# A nanobody against the helical face of HypA

The nanobody covers a largely helical surface of the hydrogenase maturation factor HypA from an Acidobacteriota bacterium. A long helix near the N-terminus runs through the site, flanked by a second helix, short loops and a strand near the C-terminus. All structures and binding outcomes here are computed, and none has been measured.

Target sequence: MEPWIQEFKLHELSIVSSVLDQLDELKKQHEGAVFSKVGLRVGELAGVDVDCLRFGFEAVVKDTHWERLALEIEQVPRRQRCPACSEEFRAENWATTCPKCGETETVVVAGQELEIAYVEVEE

Starting nanobody: QVQLVESGGGLVQAGGSLRLSCAASGSIYSSDVTGWYRQAPGKQRELVAAITYGGTALYADSVKGRFTISRDNAKNTVYLQMNSLKPGDTAVYYCNLVRNELRIEILYWGQGTQVTVSS

Co-folded model of the target and the binder:
């Protein structure tokens, strides 16, 4: 058992590749633009190892036209909403019961995100 | 759909070399990532090497300097050149292609090819 952070996995590498592919397409639509940063939203339930994602990103952009592109990751906590009383709460440890009224069938309203939130452009 | 066909496994003496091939049929996306896993009897499957469509290659520490992953995009084929083979490299080697559309991940697996390294 290593105490170190895992280096790479295909899952996170494929996410990086997909993000960069989308940025390449966006760049075609905006000739002359220099992208300096991409911001991702990554939910707690998205199944993404953020350290592996950051490692994969750095490896893939190195020695490419994306080398100076910075990556920012916003980690989004899991939240549920009770349909009975509209209470929103942070769900932990598989517990999905409404803390206000006891309803057991609550719905996920945050924490499943895996998306490009923004791109920063510089002159 | 993507189908993966592995080839190139076999029996080799320690210190020898083998080249594995993973030929992909069907539509290949520029965001696809291909990797080689291996699984020895009684052990967990481990990722050995990965390559992006654009050619970025990554290796597990146990094989760095001995294995080289490469691709030929005209043939939709990924190769694993395995040099300086050791008995500990004995395993079934699996090709895996991962397609991610951020919200949906699609996994394609080959059937596996046996590599046996004798001392």
């Amino acid at each position: 058992m290593e105490p170190w952070i895992q280096e790479f996995k295909l899952h996170e590498l494929s996410i990086v590749s997909s993000v960069l592919d989308q940025l390449d397409e966006l760049k075609k639509q905006h000739e002359g633009a220099v992208f300096s940063k991409v911001g991702l939203r990554v939910g707690e339930l998205a199944g993404v190892d953020v350290d592996c994602l950051r490692f994969g990103f750095e490896a893939v952009v190195k020695d490419t036209h994306w080398e100076r592109l910075a990556l920012e990751i916003e980690q989004v906590p899991r939240r549920q909403r009770c349909p009975a009383c509209s209470e929103e709460f942070r769900a932990e440890n598989w517990a999905t019961t409404c803390p206000k009224c006891g309803e057991t069938e609550t719905v996920v309203v945050a924490g499943q995100e895996l998306e490009i939130a923004y791109v920063e452009v510089e002159e | 759909q993507v189908q993966l066909v592995e080839s190139g496994g076999g029996l080799v003496q320690a210190g020898g070399s083998l080249r594995l091939s993973c030929a992909a049929s069907g539509s290949i996306y520029s965001s696809d990532v291909t990797g080689w896993y291996r699984q020895a009897p009684g052990k967990q499957r481990e990722l050995v090497a990965a390559i992006t469509y654009g050619g970025t290659a990554l290796y597990a520490d146990s094989v760095k300097g001995r294995f080289t992953i490469s691709r030929d995009n005209a043939k939709n084929t990924v190769y694993l050149q395995m040099n300086s083979l050791k008995p500990g490299d004995t395993a079934v080697y699996y090709c895996n292609l991962v397609r991610n559309e951020l919200r949906i991940e699609i996994l394609y697996w080959g059937q596996g090819t046996q590599v046996t390294v004798s001392s």

Numbering is sequential along each chain and follows no antibody scheme. At the start, the binder's framework and CDR2 cover target F8, its CDR1 lies along the long helix, and its CDR3 reaches target H11, S14 and L114. Every mutation is in the binder, and each mutant is built on and compared with the current lead, the best design so far.

## Along the long helix

The first mutation is V to E at position 98, where the CDR3 valine packs against target L10 and S14. This mutant is predicted to underperform the starting design. The glutamate forms hydrogen bonds to target H11 and S14, but binder Y37 and N96 lose contact with target L10, and binder N100 loses its bond to S14. The new bonds may not make up for those losses.

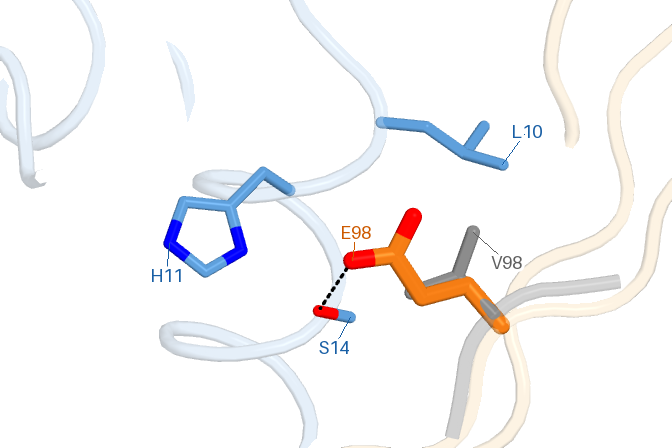
V to E at position 98 beside target L10, H11 and S14, with the old side chain gray, the new one orange and target residues blue. The close-ups each come from a single predicted structure, whose polar contacts are dashed; a bond that most other predictions lack is treated as absent in the text.

In CDR2, T to V at position 52 replaces a threonine that only grazes target S17 and V60. Set against the current lead, its predicted binding is inferior. No reliable pose emerges, so the cost of swapping a hydroxyl for a methyl here is unexplained.

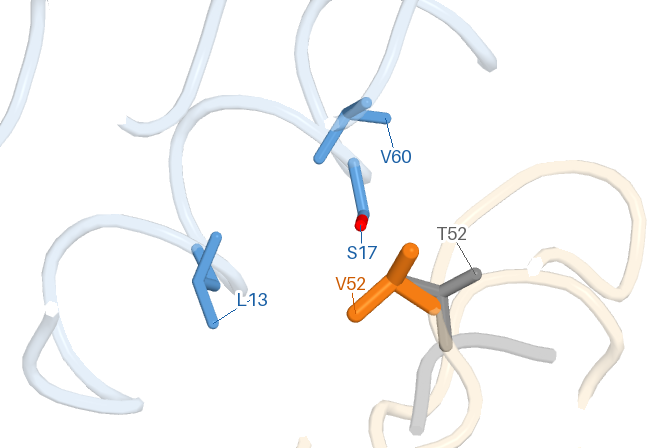
T to V at position 52, with target L13, S17 and V60.

One mutant combines S to R at position 31, T to L at 34 and R to L at 103. The serine rests on target S17 and S18, while the threonine and arginine brush target L10 and L114, respectively. These mutations sharply decrease predicted affinity and leave the pose uncertain. Arginine may crowd the helix, but no single mutation can be blamed.

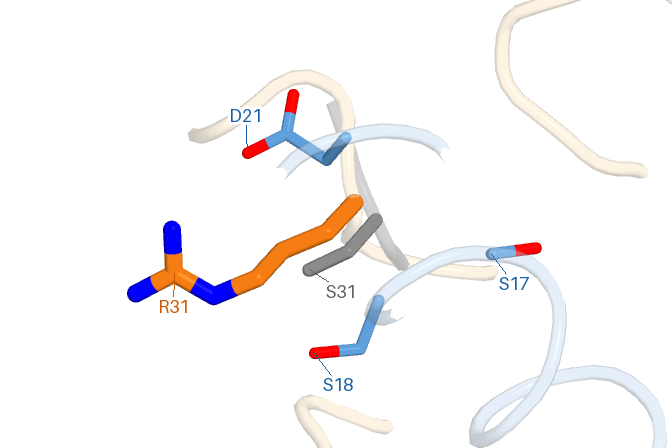
S to R at position 31, with target S17, S18 and D21.

L to V at position 58 comes with L to D at position 102. The first leucine covers target F8, L13 and A59, and the second meets target L114. The pair is predicted to fall far short of the current lead, with no dependable pose. Shortening one hydrophobic side chain and replacing another with a charge could weaken both ends of the interface.

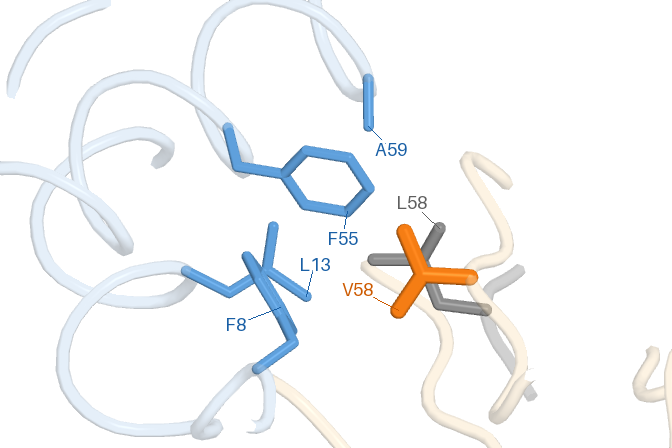
L to V at position 58, with target F8, L13, F55 and A59.

## CDR3 and its surroundings

V to E at position 98 returns, paired with L to E at position 107. The valine sits on target L10 and S14, and the leucine has no lasting target contact. Predicted binding is superior, and both mutations enter the current lead. Binder E98 keeps the valine's packing partners, while E107 stays clear of the target. Since E98 alone fares worse, E107 appears to make the difference in this pairing, though the contacts do not show how.

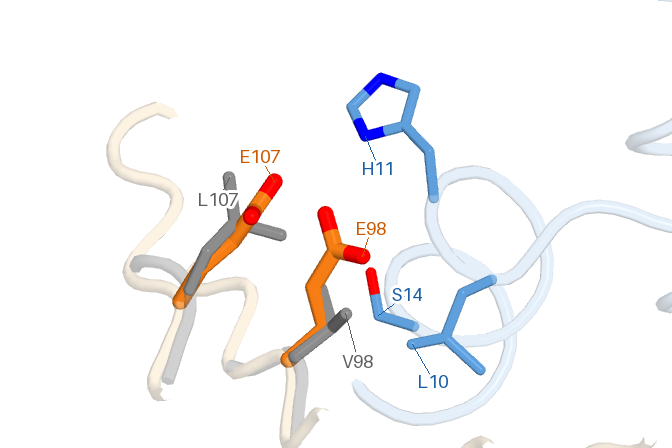
V to E at position 98 and L to E at 107, with target L10, H11 and S14.

L to Y at position 102 replaces the leucine that packs against target L114. The mutation lowers predicted affinity. Tyrosine finds no stable contact, and the hydrogen bonds of binder N100 shift from target S18 to H11 and S14. The ring probably fits poorly where the leucine lies.

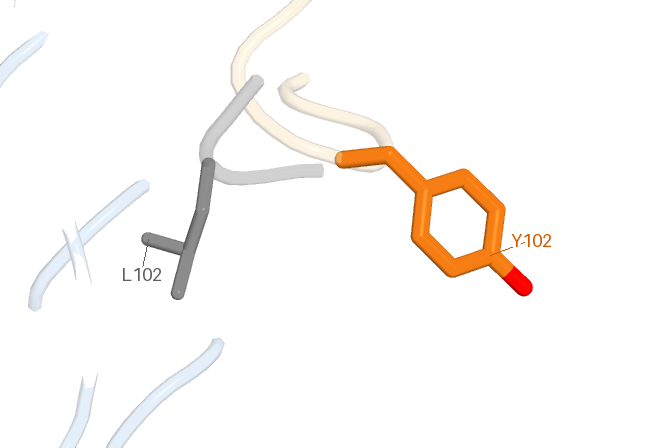
L to Y at position 102, with the old binder laid onto the new pose and no target residue near enough to draw.

E to K at position 105 reverses the charge of a residue that packs and hydrogen-bonds with target H11. This mutant is expected to underperform the current lead. Lysine only skims the histidine, plausibly because it cannot accept a hydrogen bond as the carboxylate can.

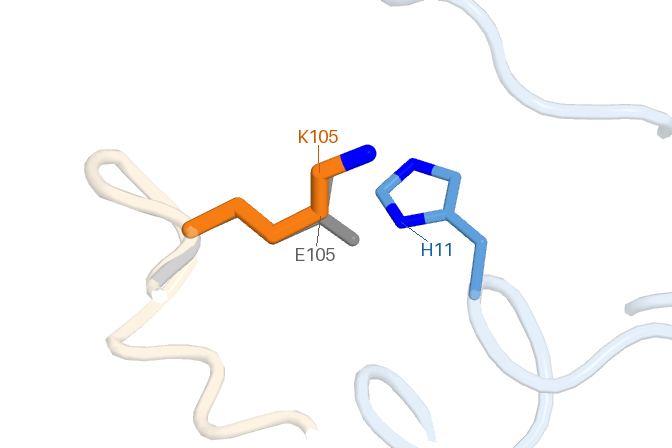
E to K at position 105, with target H11.

The next mutant carries Y to N at position 59, N to E at 100 and L to K at 102. The tyrosine grazes target F8, the asparagine packs on target S14 and I15 with a backbone hydrogen bond to S18, and the leucine meets target L114. Its computed binding is inferior. Binder E100 keeps the packing without the bond, N59 and K102 make no lasting contact, and binder L47, A50 and L58 all lose target F8. These losses likely add up.

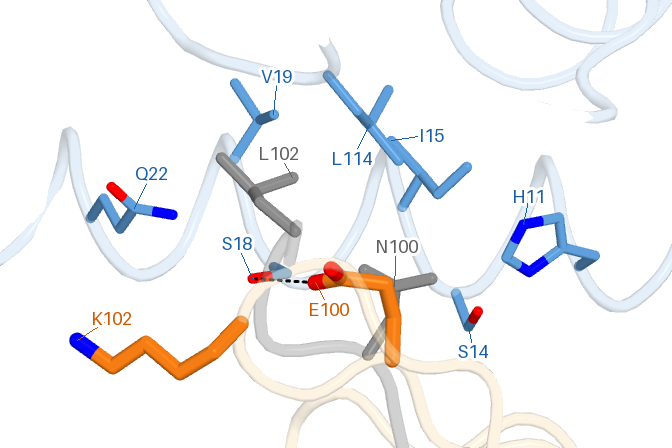
N to E at position 100 and L to K at 102, with target H11, S14, I15, S18, V19, Q22 and L114.

E to N at position 101 alters a residue in marginal contact with target S18. This increases predicted affinity, and the mutant becomes the current lead. The asparagine only brushes target S18 and Q22, but neighboring binder L102 gains packing on target I15 and S18. A shorter, neutral residue may let the loop settle against the helix.

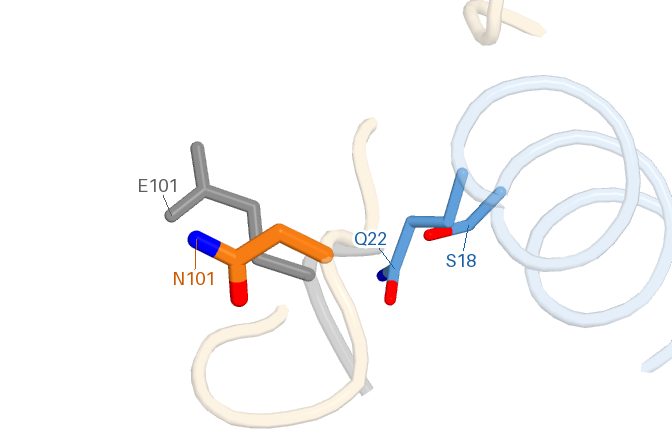
E to N at position 101, with target S18 and Q22.

## CDR1 and CDR2 over the two helices

G to Y at position 35 puts a ring where glycine lies just within reach of target L10. The mutant is predicted to bind less well than the current lead. Tyrosine packs on that leucine and hydrogen-bonds to its backbone, but binder V33 and E98 lose the leucine, and binder E105 loses its bond to target H11. The added bulk seems to displace existing contacts.

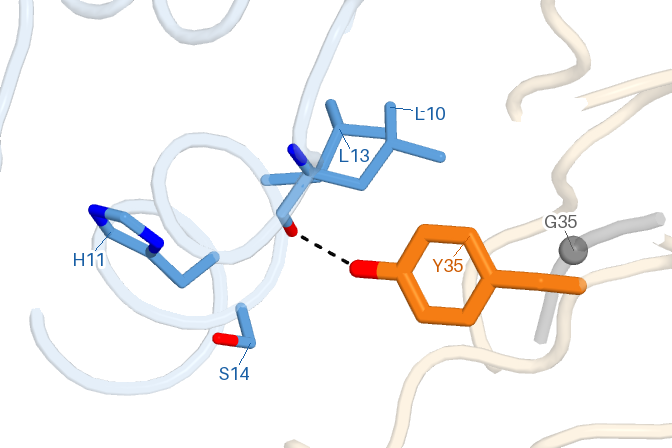
G to Y at position 35, with target L10, H11, L13 and S14.

Y to P at position 29, T to V at 52 and I to E at 106 arrive together. Only the threonine touches the target, lightly, at S17 and V60. Modelled binding is superior, and all three carry forward into the current lead. Binder V52 packs on target L13 and V60, a natural setting for valine, and binder Y53 gains packing and a backbone hydrogen bond with target S17. Binder P29 and E106 have no steady contact. Because V52 alone fares worse on the starting design, its value probably depends on context, and the credit cannot be divided.

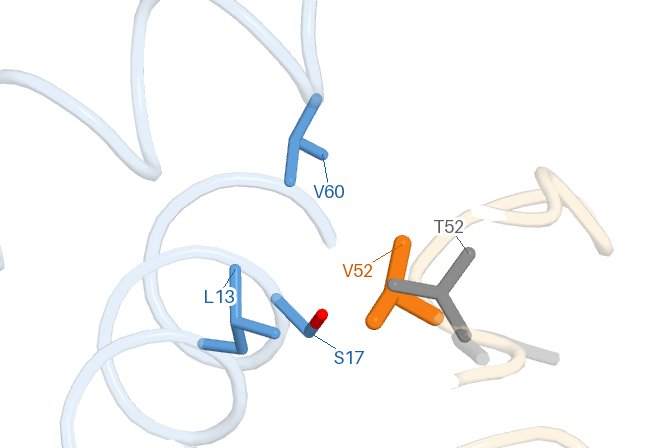
T to V at position 52, with target L13, S17 and V60.

G to L at position 54 adds a side chain where there is no consistent target contact. Predicted affinity is essentially unchanged, and the current lead stays. The leucine reaches target T64 while binder E105 loses packing on target H11, so a small gain and loss may cancel.

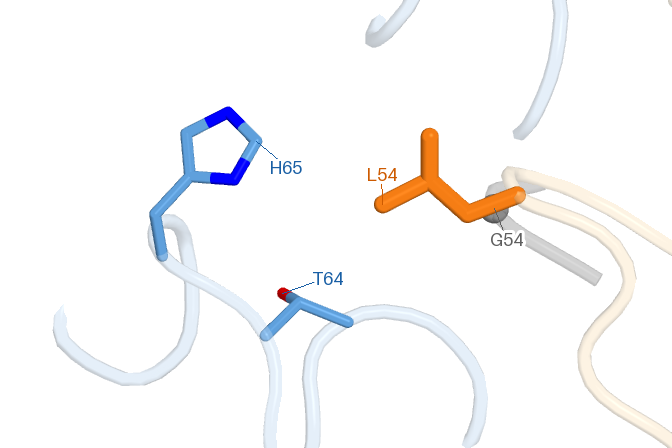
G to L at position 54, with target T64 and H65.

Y to W at position 53 enlarges a ring that packs against target S17, L20, D21, D24, V60, T64 and W66 and hydrogen-bonds to D24 and W66. The mutant is predicted to underperform the current lead. Tryptophan keeps that packing and adds target H65, but trades the bond to W66 for one to D21. Tyrosine's hydroxyl, which can both donate and accept, may suit this pocket better.

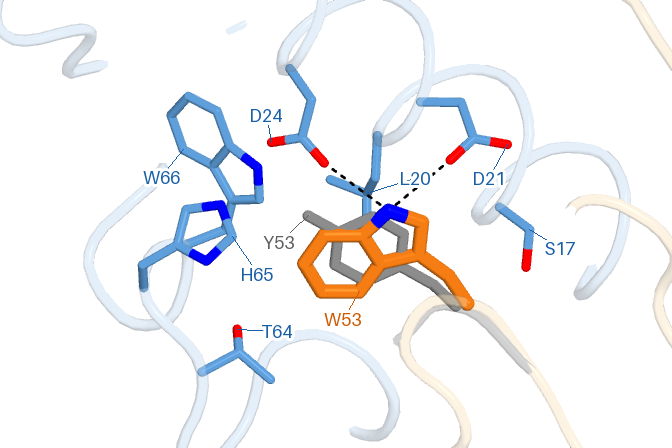
Y to W at position 53, with target S17, L20, D21, D24, T64, H65 and W66.

## Around target L10 and the flanking pockets

G to S at position 35, Y to F at 59 and L to V at 97 change residues that lightly touch target L10, F8 and L10, respectively. Predicted binding is far inferior. Binder S35 still grazes the leucine, while F59 and V97 make no steady contact. Binder V33 loses target L10, and binder Y37 loses its bond to that residue's backbone, suggesting that even conservative changes can together unsettle this patch.

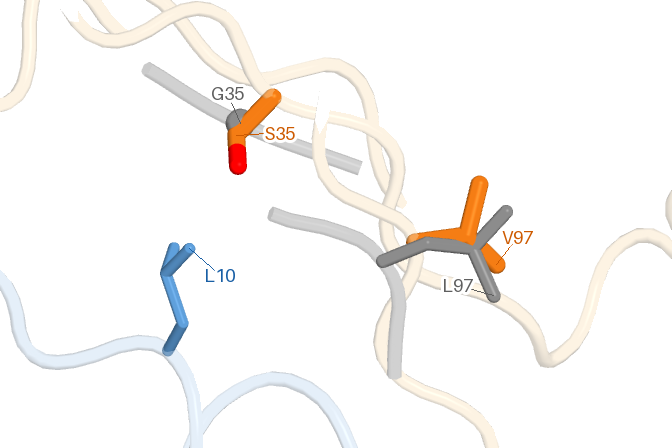
G to S at position 35 and L to V at 97, with target L10.

Another mutant joins V to I at position 33, Y to F at 53 and L to I at 102. The valine covers target L10 and S14, the tyrosine bonds to target D24 and W66, and the leucine now lies across target I15, S18, V19, L114 and I116. Predicted affinity drops steeply, and no pose is trustworthy. The missing hydroxyl or either reshaped aliphatic side chain could be responsible.

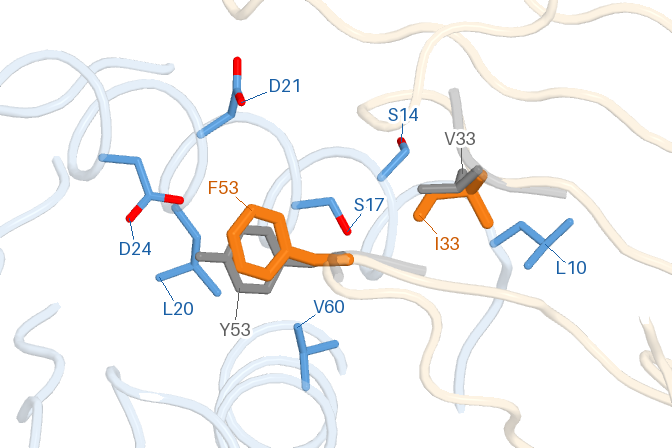
Y to F at position 53 and V to I at 33, with target L10, S14, S17, L20, D21, D24 and V60.

G to N at position 35 accompanies T to I at 56 and N to D at 100. The glycine grazes target L10, the threonine has no steady partner, and the asparagine hydrogen-bonds with target S14 and S18. This mutant is computed to bind far worse than the current lead. Binder N35 and I56 pack on target L10 and V60, respectively, but D100 keeps only a backbone bond with S14. Binder V33 and Y37 suffer the same losses as in the S35 mutant, so the cost may be spread over several sites.

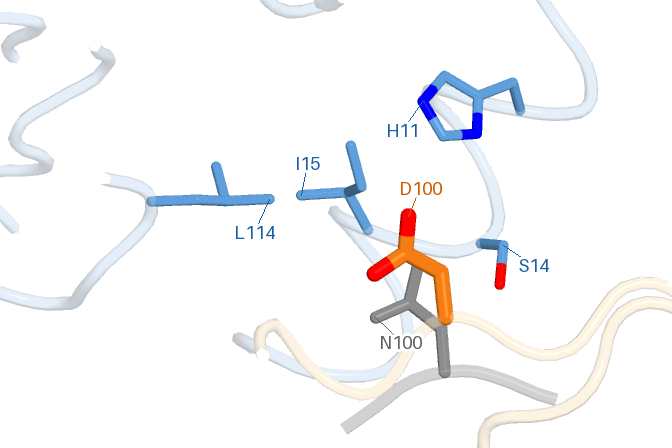
N to D at position 100, with target H11, S14, I15 and L114.

G to V at position 35 changes only the glycine bordering target L10. Its predicted binding is inferior. Valine packs on the leucine, but binder V33 and Y37 both lose hold of it. Every substitution tried here costs the V33 contact, which suggests that glycine leaves needed room.

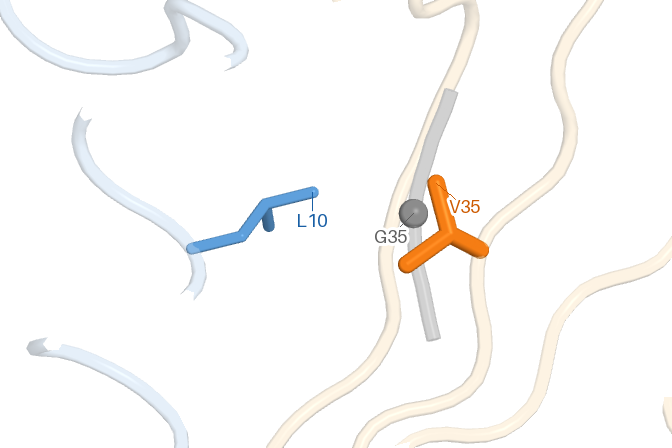
G to V at position 35, with target L10.

L to P at position 102 removes the leucine spanning target I15, S18, V19, L114 and I116. The mutation decreases predicted affinity. Proline reaches only target S18, and binder N100 shifts from target S14 to S18. The short, rigid ring probably leaves the hydrophobic patch uncovered.

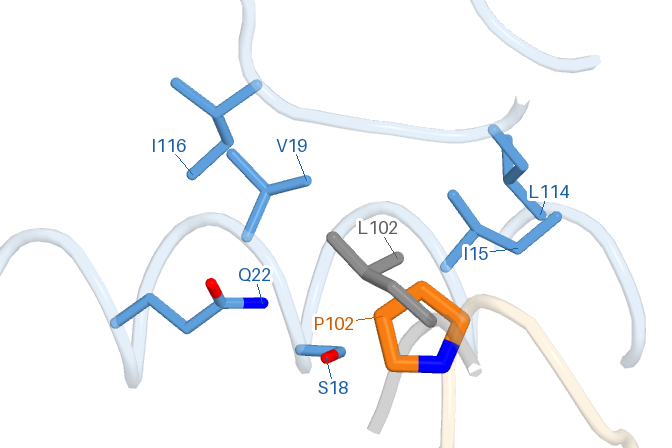
L to P at position 102, with target I15, S18, V19, Q22, L114 and I116.

## What the target asks of a binder

The best design overall carries P29, V52, E98, N101, E106 and E107. It is predicted to bind far better than the starting nanobody, with a confidently modelled interface.

Final nanobody: QVQLVESGGGLVQAGGSLRLSCAASGSIPSSDVTGWYRQAPGKQRELVAAIVYGGTALYADSVKGRFTISRDNAKNTVYLQMNSLKPGDTAVYYCNLERNNLRIEEEYWGQGTQVTVSS

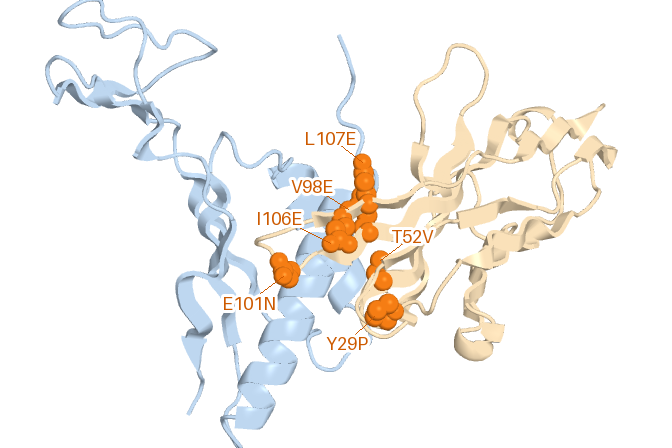
The final complex, with the target pale blue, the binder pale orange and side chains that differ from the start as orange spheres.

The predictions favor hydrophobic cover at both ends of the site. Binder L47 and L58 cover target F8, while binder L102 spans target I15, V19, L114 and I116. Target L10 is held by binder V33, Y37, L47, N96 and E98, with glycine at 35 apparently making room. Between the helices, binder V52 meets target L13 and V60, and binder Y53 supplies both a ring and a hydroxyl for the pocket at target D24 and W66.

Along the long helix, the models favor neutral amides at binder positions 100 and 101, facing target S14, S18 and Q22, and a carboxylate at 105 for target H11. They argue against a side chain at 35, tryptophan at 53, lysine at 105, and aromatic, charged or proline replacements at 102. Binder V52 and E98 are favored only alongside other mutations, and a new contact is best judged together with the contacts it displaces.